Engineer: The target is a bacterial N-acetyltransferase family protein: MKRSIELKSLGAEHQGEVMNILNYYVENSFAAYPEKKLPDAFYGNLLEMTKGYPAYVVKIDGKVIGFSFLRAYNPVAFNESAEITCFIDKDYSGKGIGKIILNKIEESGKNKGICNILASISSQNASSLKFYEKNGFVECGRFPEIGKKFGKKVDVVYMIKKINHISNN

The starting design is a 70-residue minibinder: SEEEEEEAEVFEKLYMLLWFLFRFAMEGFDFDEDEIDDFERILDELAEKAKSPESKRLVDIIRKFLNELR

This is the structural model for those sequences.
Amino acid sequence: MKRSIELKSLGAEHQGEVMNILNYYVENSFAAYPEKKLPDAFYGNLLEMTKGYPAYVVKIDGKVIGFSFLRAYNPVAFNESAEITCFIDKDYSGKGIGKIILNKIEESGKNKGICNILASISSQNASSLKFYEKNGFVECGRFPEIGKKFGKKVDVVYMIKKINHISNN
Amino acid sequence: SEEEEEEAEVFEKLYMLLWFLFRFAMEGFDFDEDEIDDFERILDELAEKAKSPESKRLVDIIRKFLNELR
């Protein structure tokens, strides 16, 4: 079977696969802030936060191997600014898949009127910091030692990319 | 109308609760039993006032999440 990378809209049917990917990073990395698994029912909250925003899974050979979505930066104001969440299955990292889904998120975000994308990244997550930097994000704020995970102090680093264009007509 | 304004206010409060719970969970907040109980009480008050299908859907989403946190 020929391998193909497919992007599909994030939907209710992806709960198990998305929560498995997220919870792997929750328990085993600094790529997510919680230390303990989130319950599967959290997916309902997650999916609701994506309404009106770009949200995709990336599939290889029918298997979900990553997901990314934008969500409101502020629930009642500043609707041109969004925050991004992006996770790629650990066995598929470093293969350009993150850039593929990010490009789709940005394209769809531009079409929906999003001008700014913010990423919130742990200072202990060097690979994510490099990924966003290589993709045109710049650090715009840092909260030194504001958190802790696995007994280590964490800065929260905010990076921003302006994706607006005057008009796509 | 006053009824439409009241329903819109209930929906906004449900959405804010959902947004708060999502953000705190993603930022690593570890909810204890007392906090879950408090959120359930807030949800119950809003659920009594929730009339629209949209508001009732948010109630269901939030309740399922809180039940699984225990």
């Amino acid at each position: 079977m020929k391998r193909s990378i497919e992007l599909k809209s994030l939907g209710a049917e992806h709960q198990g696969e998305v929560m498995n990917i997220l919870n792997y990073y929750v328990e085993n990395s600094f790529a997510a802030y919680p230390e303990k698994k989130l319950p599967d029912a959290f997916y309902g909250n997650l999916l609701e936060m994506t309404k009106g925003y770009p949200a995709y899974v990336v599939k290889i050979d029918g298997k979900v191997i990553g997901f990314s979505f934008l969500r409101a930066y502020n629930p009642v104001a500043f609707n041109e600014s969004a925050e991004i969440t992006c996770f790629i299955d650990k066995d598929y990292s470093g293969k350009g898949i993150g850039k593929i889904i990010l490009n789709k998120i940005e394209e769809s975000g531009k079409n929906k009127g999003i001008c700014n994308i913010l990423a919130s990244i742990s200072s202990q997550n060097a690979s994510s910091l490099k990924f966003y930097e290589k993709n045109g994000f710049v650090e715009c704020g840092r909260f030194p030692e504001i958190g802790k995970k696995f007994g280590k102090k964490v800065d929260v680093v905010y990076m921003i990319k302006k994706i607006n264009h005057i008009s796509n007509n | 109308s006053e009824e439409e304004e009241e329903e819109a206010e209930v929906f906004e409060k449900l959405y804010m609760l959902l947004w708060f719970l999502f953000r705190f969970a993603m930022e690593g907040f570890d909810f204890d039993e007392d906090e879950i109980d408090d959120f359930e009480r807030i949800l119950d008050e809003l659920a009594e006032k929730a009339k629209s299908p949209e508001s009732k859907r948010l109630v269901d989403i939030i309740r399922k999440f809180l039940n699984e946190l225990r």

How does it sit?

Analyst: Every structure and outcome here is a model's prediction, and none is measured in an assay. The binder's first helix lies across the target's Phe42, Met49 and Pro75, with its Phe22 also reaching the target's Leu46, Phe69 and Arg71. Its third helix follows the target from Pro39 to Glu48. Substitutions always refer to the binder and their contact partners to the target, and each trial builds on the incumbent, the best design so far.

Engineer: Take F22N/K64R/E68S. Phe22 nestles among the target's Phe42, Asn45, Leu46, Met49, Phe69 and Arg71. Lys64 grazes Ala41, while Glu68 touches Pro39 and Ala41 and hydrogen-bonds to the Asp40 and Ala41 backbone.

Analyst: The trial is predicted to destabilize the complex. Asn22 hydrogen-bonds to the target's Asn45 and Arg71 but loses Leu46 and Phe69, and Ser68 keeps only Pro39. Lost hydrophobic packing may contribute, though no substitution is isolated.

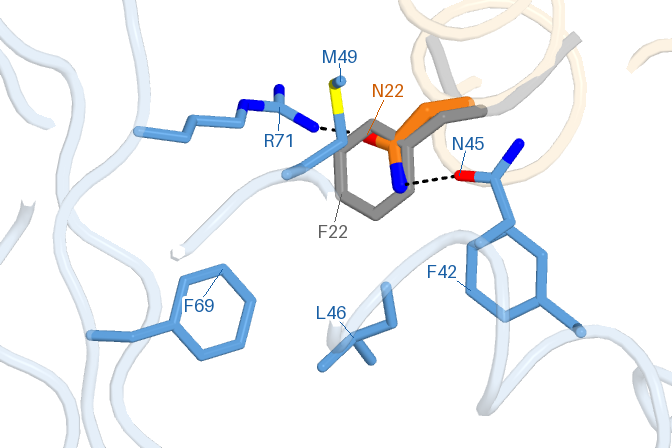
F22N, with the old side chain gray, the new one orange, and target residues including Phe42, Leu46 and Phe69 blue. Here and below, any dashes link polar atoms that lie close in one sampled model; the description keeps to bonds found in a majority of the models.

Engineer: And F22M/R23L/K64R? Phe22 and Lys64 start as before, and Arg23 forms a salt bridge with the target's Glu83.

Analyst: A large destabilization is predicted. Met22 misses the target's Asn45, Leu46 and Phe69, and Leu23 cannot keep the bridge. A flexible chain probably fills the pocket less well than a ring, but the cost may be shared.

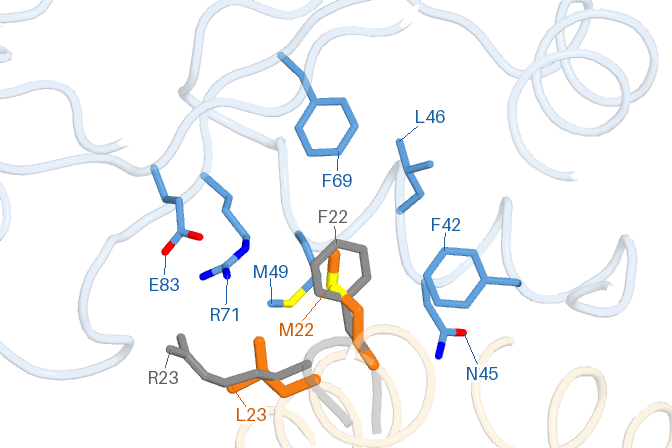
F22M and R23L beside the target's Phe42, Arg71 and Glu83.

Engineer: What about M26Q? Met26 rests against the target's Leu22 and Phe42.

Analyst: It is predicted to destabilize the complex. Gln26 trades that packing for hydrogen bonds to the target's Arg71 and Thr85, which apparently do not repay burying a polar amide.

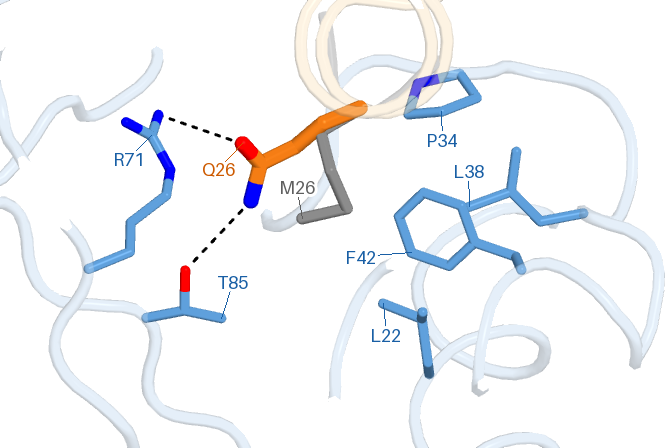
M26Q with the target's Leu22, Phe42, Arg71 and Thr85.

Engineer: Consider M16E/R23W/A25L. Met16 touches the target's Pro75, Arg23 pairs with Glu83, and Ala25 meets Phe42.

Analyst: The complex is predicted to be much less stable. Glu16 only brushes the target's Val76 and Trp23 its Arg71, while Leu25 adds Leu38. Crowding or the lost salt bridge could be responsible.

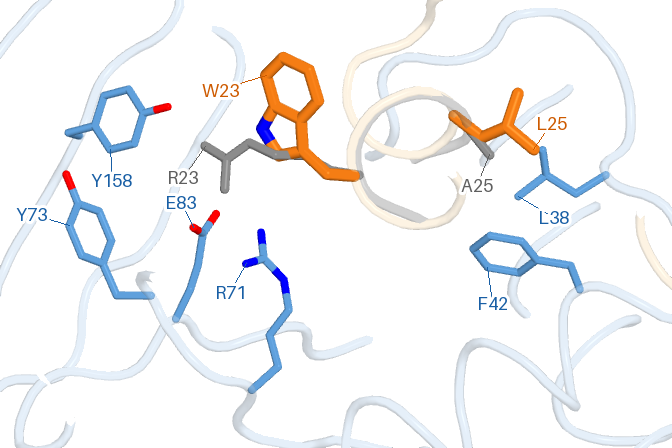
A25L and R23W near the target's Leu38, Phe42, Arg71 and Glu83.

Engineer: How does R57H/I61V/L69V fare? Arg57 bridges to the target's Glu48 near the like-charged Lys51, Ile61 covers Gly44, Asn45 and Glu48, and Leu69 touches Pro39.

Analyst: Predicted stability is about the same, so the incumbent stays. His57 hydrogen-bonds to the target's Glu48 and both valines preserve the old contacts, which may explain the tolerance.

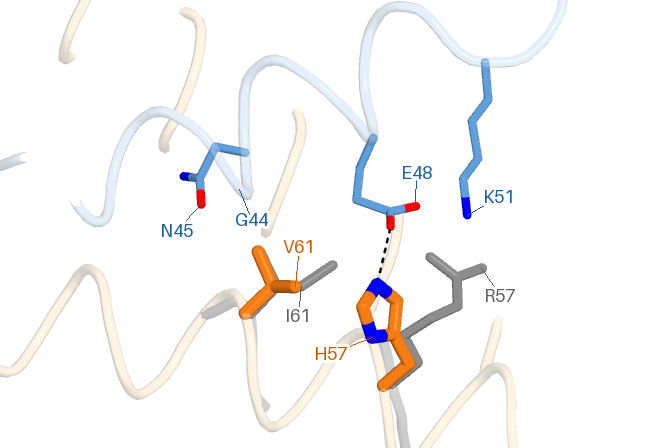
I61V and R57H with the target's Gly44, Asn45, Glu48 and Lys51.

Engineer: What of Y15K? Tyr15 lies on the target's Met49 and Pro75.

Analyst: No real change is predicted. Lys15 has no lasting contact with the target, so the ring's packing seems dispensable. The incumbent keeps its tyrosine.

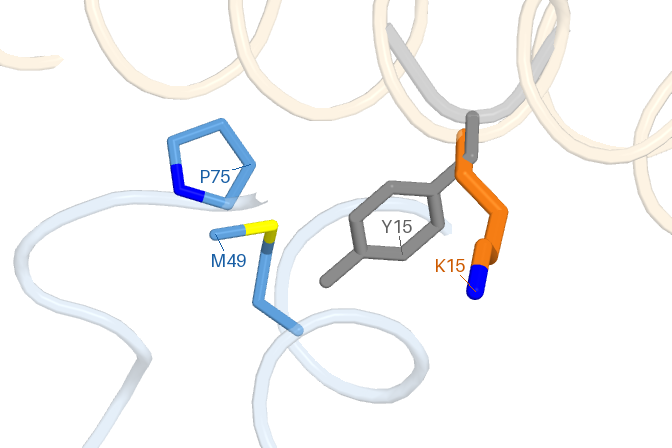
Y15K beside the target's Met49 and Pro75.

Engineer: Take G28E/R57E/L69A. Gly28, in a loop, skims the target's Tyr33 and Pro34. Arg57 pairs with Glu48, and Leu69 meets Pro39.

Analyst: Together they are predicted to destabilize the complex severely. Glu28 leans on the target's Tyr33, Glu57 bridges to Lys51 but faces the like-charged Glu48, and Ala69 hardly reaches Pro39. Repulsion, lost packing and a less flexible loop are all plausible causes.

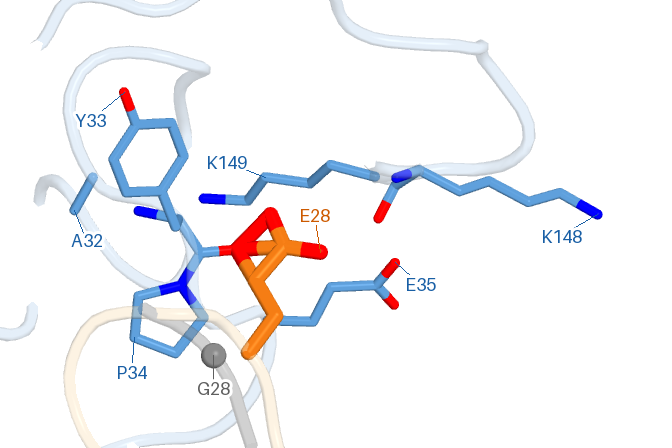
G28E near the target's Tyr33 and Pro34.

Engineer: And L18N? Leu18 sits against the target's Asn45, Glu48 and Met49.

Analyst: This substitution is predicted to stabilize the complex and enters the incumbent. Asn18 hydrogen-bonds to both the side chain and the backbone of the target's Asn45. An amide likely satisfies polar groups that leucine can only cover, outweighing some lost packing.

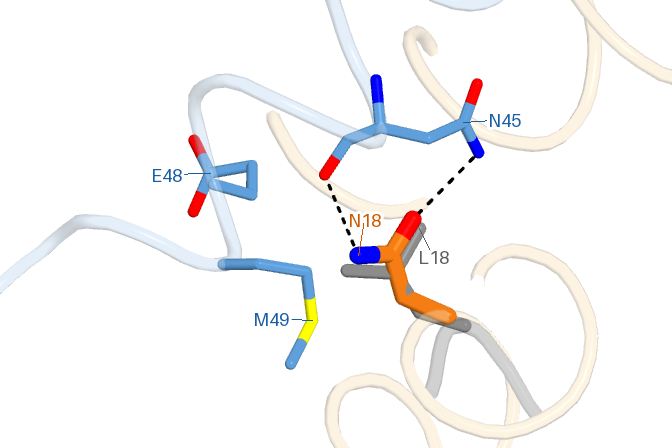
L18N with the target's Asn45, Glu48 and Met49.

Engineer: With Asn18 in place, what does A25L/E27Q/L69I do? Ala25 contacts the target's Phe42, Glu27 grazes Tyr33, and Leu69 touches Pro39.

Analyst: The prediction is a less stable complex. Leu25 and Ile69 keep the same partners, and Gln27 brushes the target's Tyr33 and Tyr158. New contacts even appear elsewhere, so the contacts do not explain the decline.

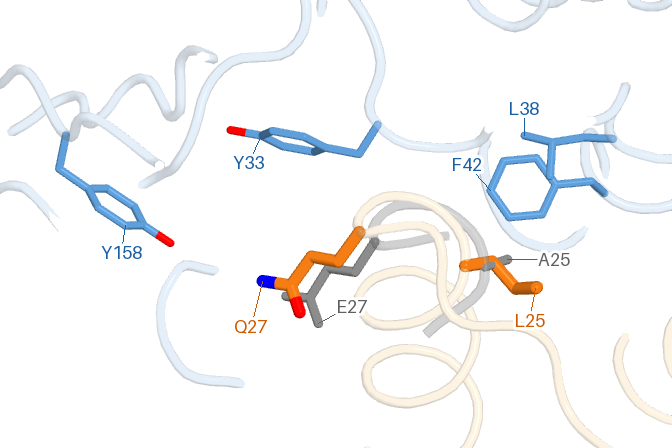
A25L and E27Q among the target's Tyr33, Phe42 and Tyr158.

Engineer: Consider W19F/E27M/I61V. Trp19 lies on the target's Met49 and Pro75, Glu27 skims Tyr33, and Ile61 spans Gly44, Asn45 and Glu48.

Analyst: The set is predicted to stabilize the complex, and all three carry forward. Phe19 adds the target's Ala72, Met27 settles against Tyr33, and Val61 keeps its partners. The binder's Arg23 also gains a hydrogen bond to the target's Tyr73 backbone. A smaller ring and a hydrophobic partner for Tyr33 may both improve the fit, but neither can take the credit alone.

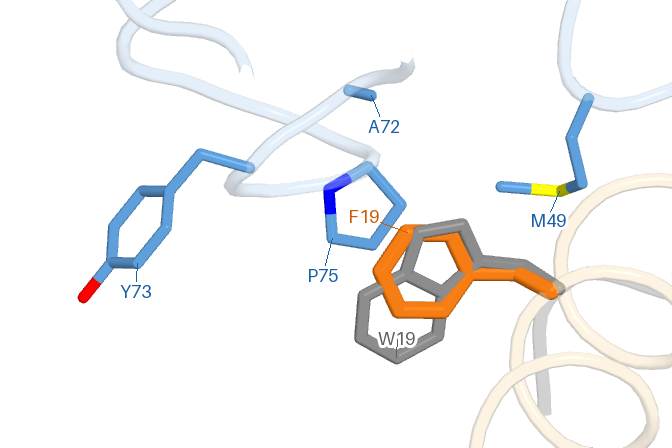
W19F with the target's Met49, Ala72, Tyr73 and Pro75.

Engineer: What about M16E by itself? Met16 still touches the target's Pro75.

Analyst: Predicted stability barely moves, and the incumbent stands. Glu16 shifts to the target's Val76, suggesting a forgiving position at the rim.

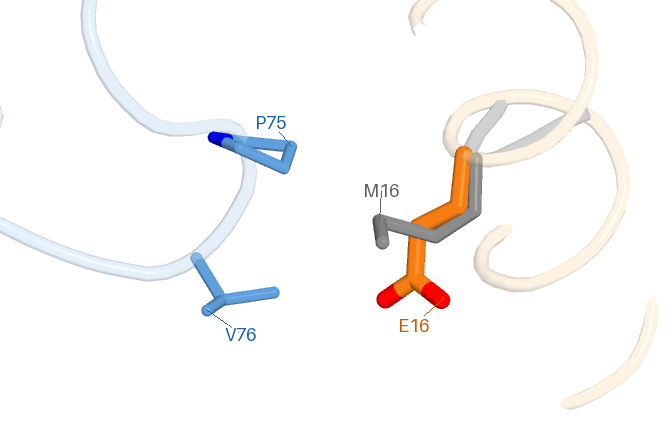
M16E beside the target's Pro75 and Val76.

Engineer: And F19Y/A25L/L58Y? Phe19 contacts the target's Met49, Ala72 and Pro75, Ala25 meets Phe42, and Leu58 touches Glu48.

Analyst: They are predicted to destabilize the complex greatly. Tyr19 hydrogen-bonds to the target's Tyr73 backbone but loses Ala72, Leu25 adds Leu38, and Tyr58 stays on Glu48. All three are larger, so crowding is a reasonable guess.

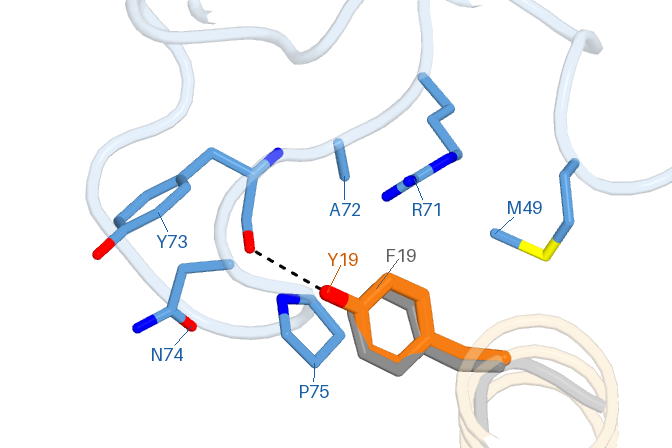
F19Y near the target's Met49, Ala72, Tyr73 and Pro75.

Engineer: How about A25R alone, where the alanine's methyl meets the target's Phe42?

Analyst: Destabilization is predicted. Arg25 reaches the target's Leu38 too, but the binder's Glu68 loses its bond to the target's Asp40, and its Leu69 leaves Pro39. Bulk here may disturb how the third helix sits, and every trial enlarging position 25 so far fares worse.

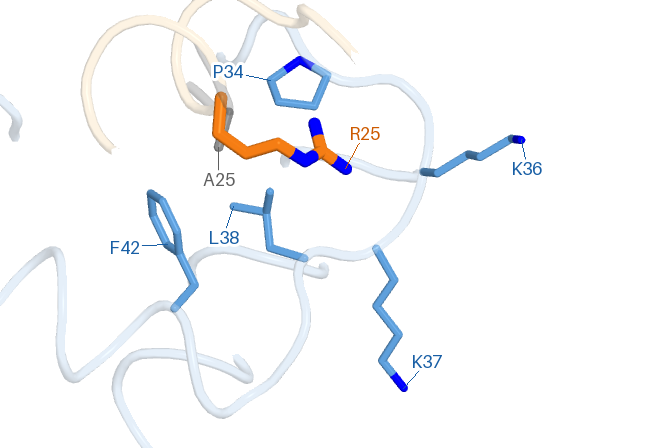
A25R with the target's Lys36, Leu38 and Phe42.

Engineer: Take E7Q/M16E/R23N. Glu7 has no stable contact, and Met16 touches the target's Pro75. Arg23 bonds to Glu83 and the Tyr73 backbone, close to the like-charged Arg71.

Analyst: The complex is predicted to be about as stable, so nothing is adopted. Gln7 stays clear, Glu16 rests on the target's Pro75, and Asn23 only grazes Met49 and Arg71. The salt bridge thus looks dispensable, perhaps because repulsion from Arg71 offsets it. Its loss alone is unlikely to explain the leucine and tryptophan trials.

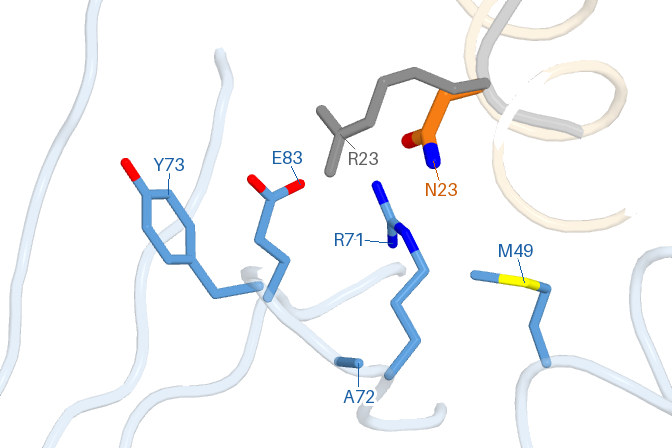
R23N near the target's Arg71, Tyr73 and Glu83.

Engineer: What of E5A/M16E/E68A? Glu5 makes no lasting contact, Met16 meets the target's Pro75, and Glu68 touches Pro39 and Ala41 while bonding to the Asp40 and Ala41 backbone.

Analyst: Predicted stability is essentially level, leaving the incumbent in place. Ala68 retains only the target's Pro39, Glu16 moves to Val76, and the binder's Phe19 picks up the target's Tyr73 and Asn74. The backbone bonds seem either nonessential or compensated.

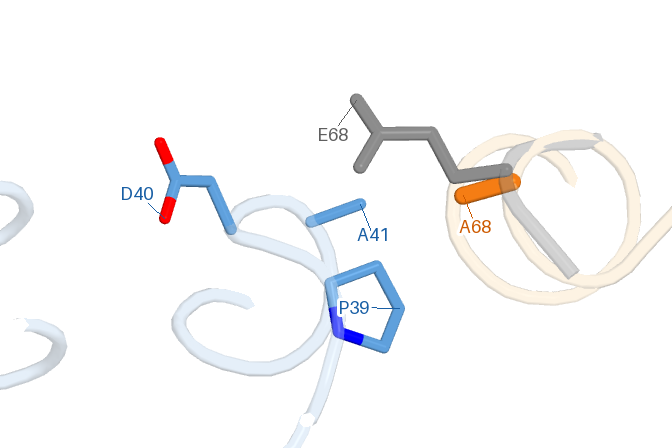
E68A with the target's Pro39, Asp40 and Ala41.

Engineer: Consider F22W/A25Y/K64M. Phe22 fills the pocket of the target's Phe42, Leu46, Met49, Phe69 and Arg71. Ala25 meets Phe42, and Lys64 brushes Ala41.

Analyst: This is predicted to destabilize the complex sharply. Trp22 gains the target's Asn45 but loses Phe69, Tyr25 spreads onto Leu38 and Pro39, and Met64 changes little. The binder's Arg23 and Leu69 lose contacts, suggesting that the larger rings overfill the site.

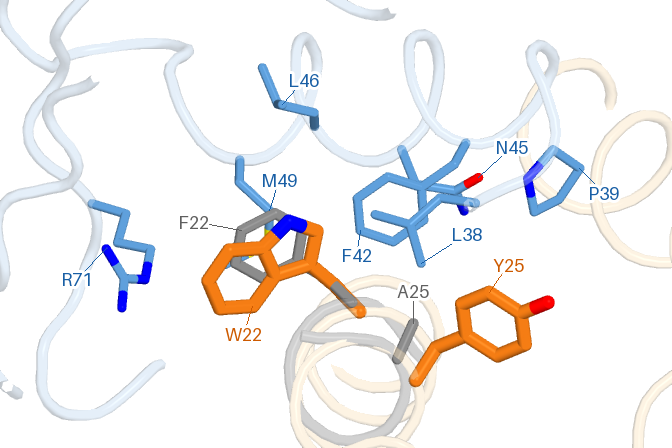
F22W and A25Y among the target's Leu38, Pro39, Phe42 and Met49.

Engineer: And E68L? Glu68 has its packing and backbone bonds along the target's Pro39, Asp40 and Ala41.

Analyst: A loss of stability is predicted. Leu68 keeps the packing without the hydrogen bonds, and the binder's Met27 and Leu69 lose their partners. Since alanine is tolerated in combination, the trouble may be a bulky nonpolar group covering polar backbone.

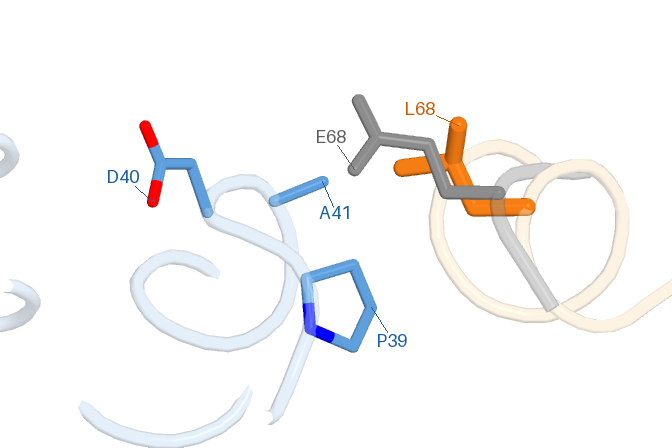
E68L beside the target's Pro39, Asp40 and Ala41.

Engineer: What does L58Y do alone? Leu58 touches the target's Glu48.

Analyst: It is predicted to destabilize the complex. Tyr58 has the same partner, so the contacts offer no explanation. The ring might fit poorly within the binder itself.

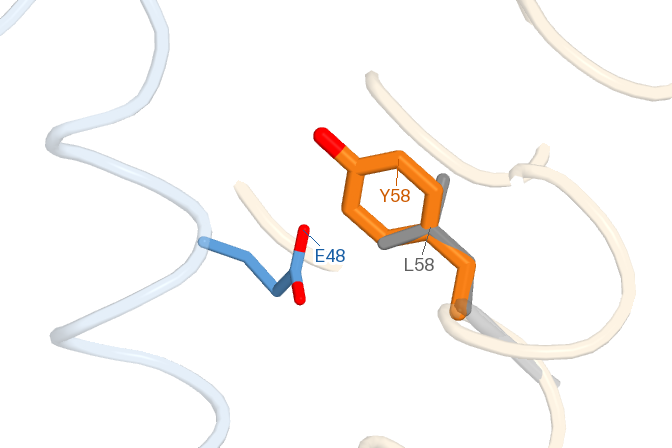
L58Y next to the target's Glu48.

Engineer: How about F65H? Phe65 lies across the target's Pro39, Phe42 and Asn45.

Analyst: The complex is predicted to lose stability. His65 gains a hydrogen bond to the target's Asn45 but gives up Pro39. A smaller, polar ring probably covers this hydrophobic patch less well.

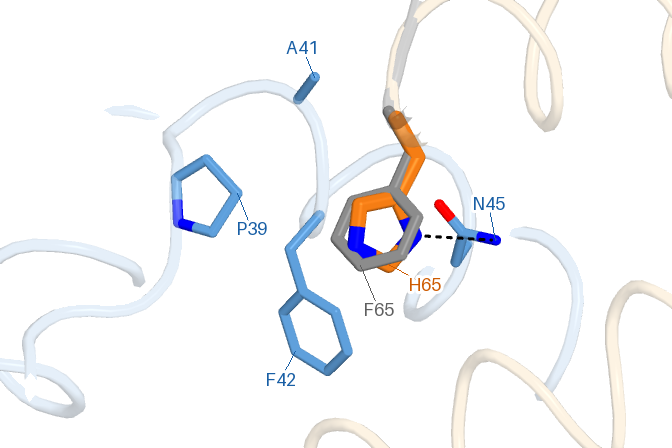
F65H with the target's Pro39, Phe42 and Asn45.

Engineer: Which design is best overall?

Analyst: The one carrying L18N/W19F/E27M/I61V, which is predicted, with a confidently modelled interface, to form a far more stable complex than the start: SEEEEEEAEVFEKLYMLNFFLFRFAMMGFDFDEDEIDDFERILDELAEKAKSPESKRLVDVIRKFLNELR

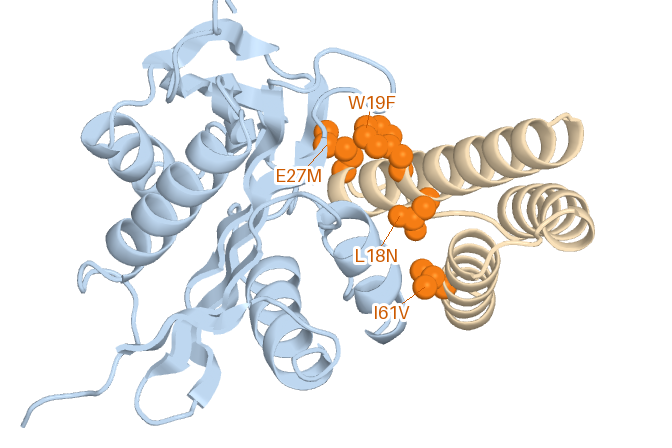
The whole final complex, with the target pale blue, the binder pale orange, and side chains that differ from the start as orange spheres.

Engineer: So what does this target want from a binder?

Analyst: The predictions favor a hydrophobic core around the target's Phe42, supplied by the binder's Met26, Phe65 and Phe22, although position 22 only ever changes in combination. Beside that core, they favor a small alanine at binder position 25 and an asparagine at 18 to hydrogen-bond with the target's Asn45. Phe19, Met27 and Val61 are favored as a set, facing the target's Pro75, Tyr33 and Gly44 respectively. Leucine is preferred to tyrosine at 58, and glutamate to leucine at 68, while binder positions 15 and 16 accept charged residues.

They disfavor extra bulk at 25 and trading hydrophobic packing for hydrogen bonds at 26 or 65. With less certainty, they also argue against large nonpolar residues at 23 and an acid at 57, facing the target's Glu48.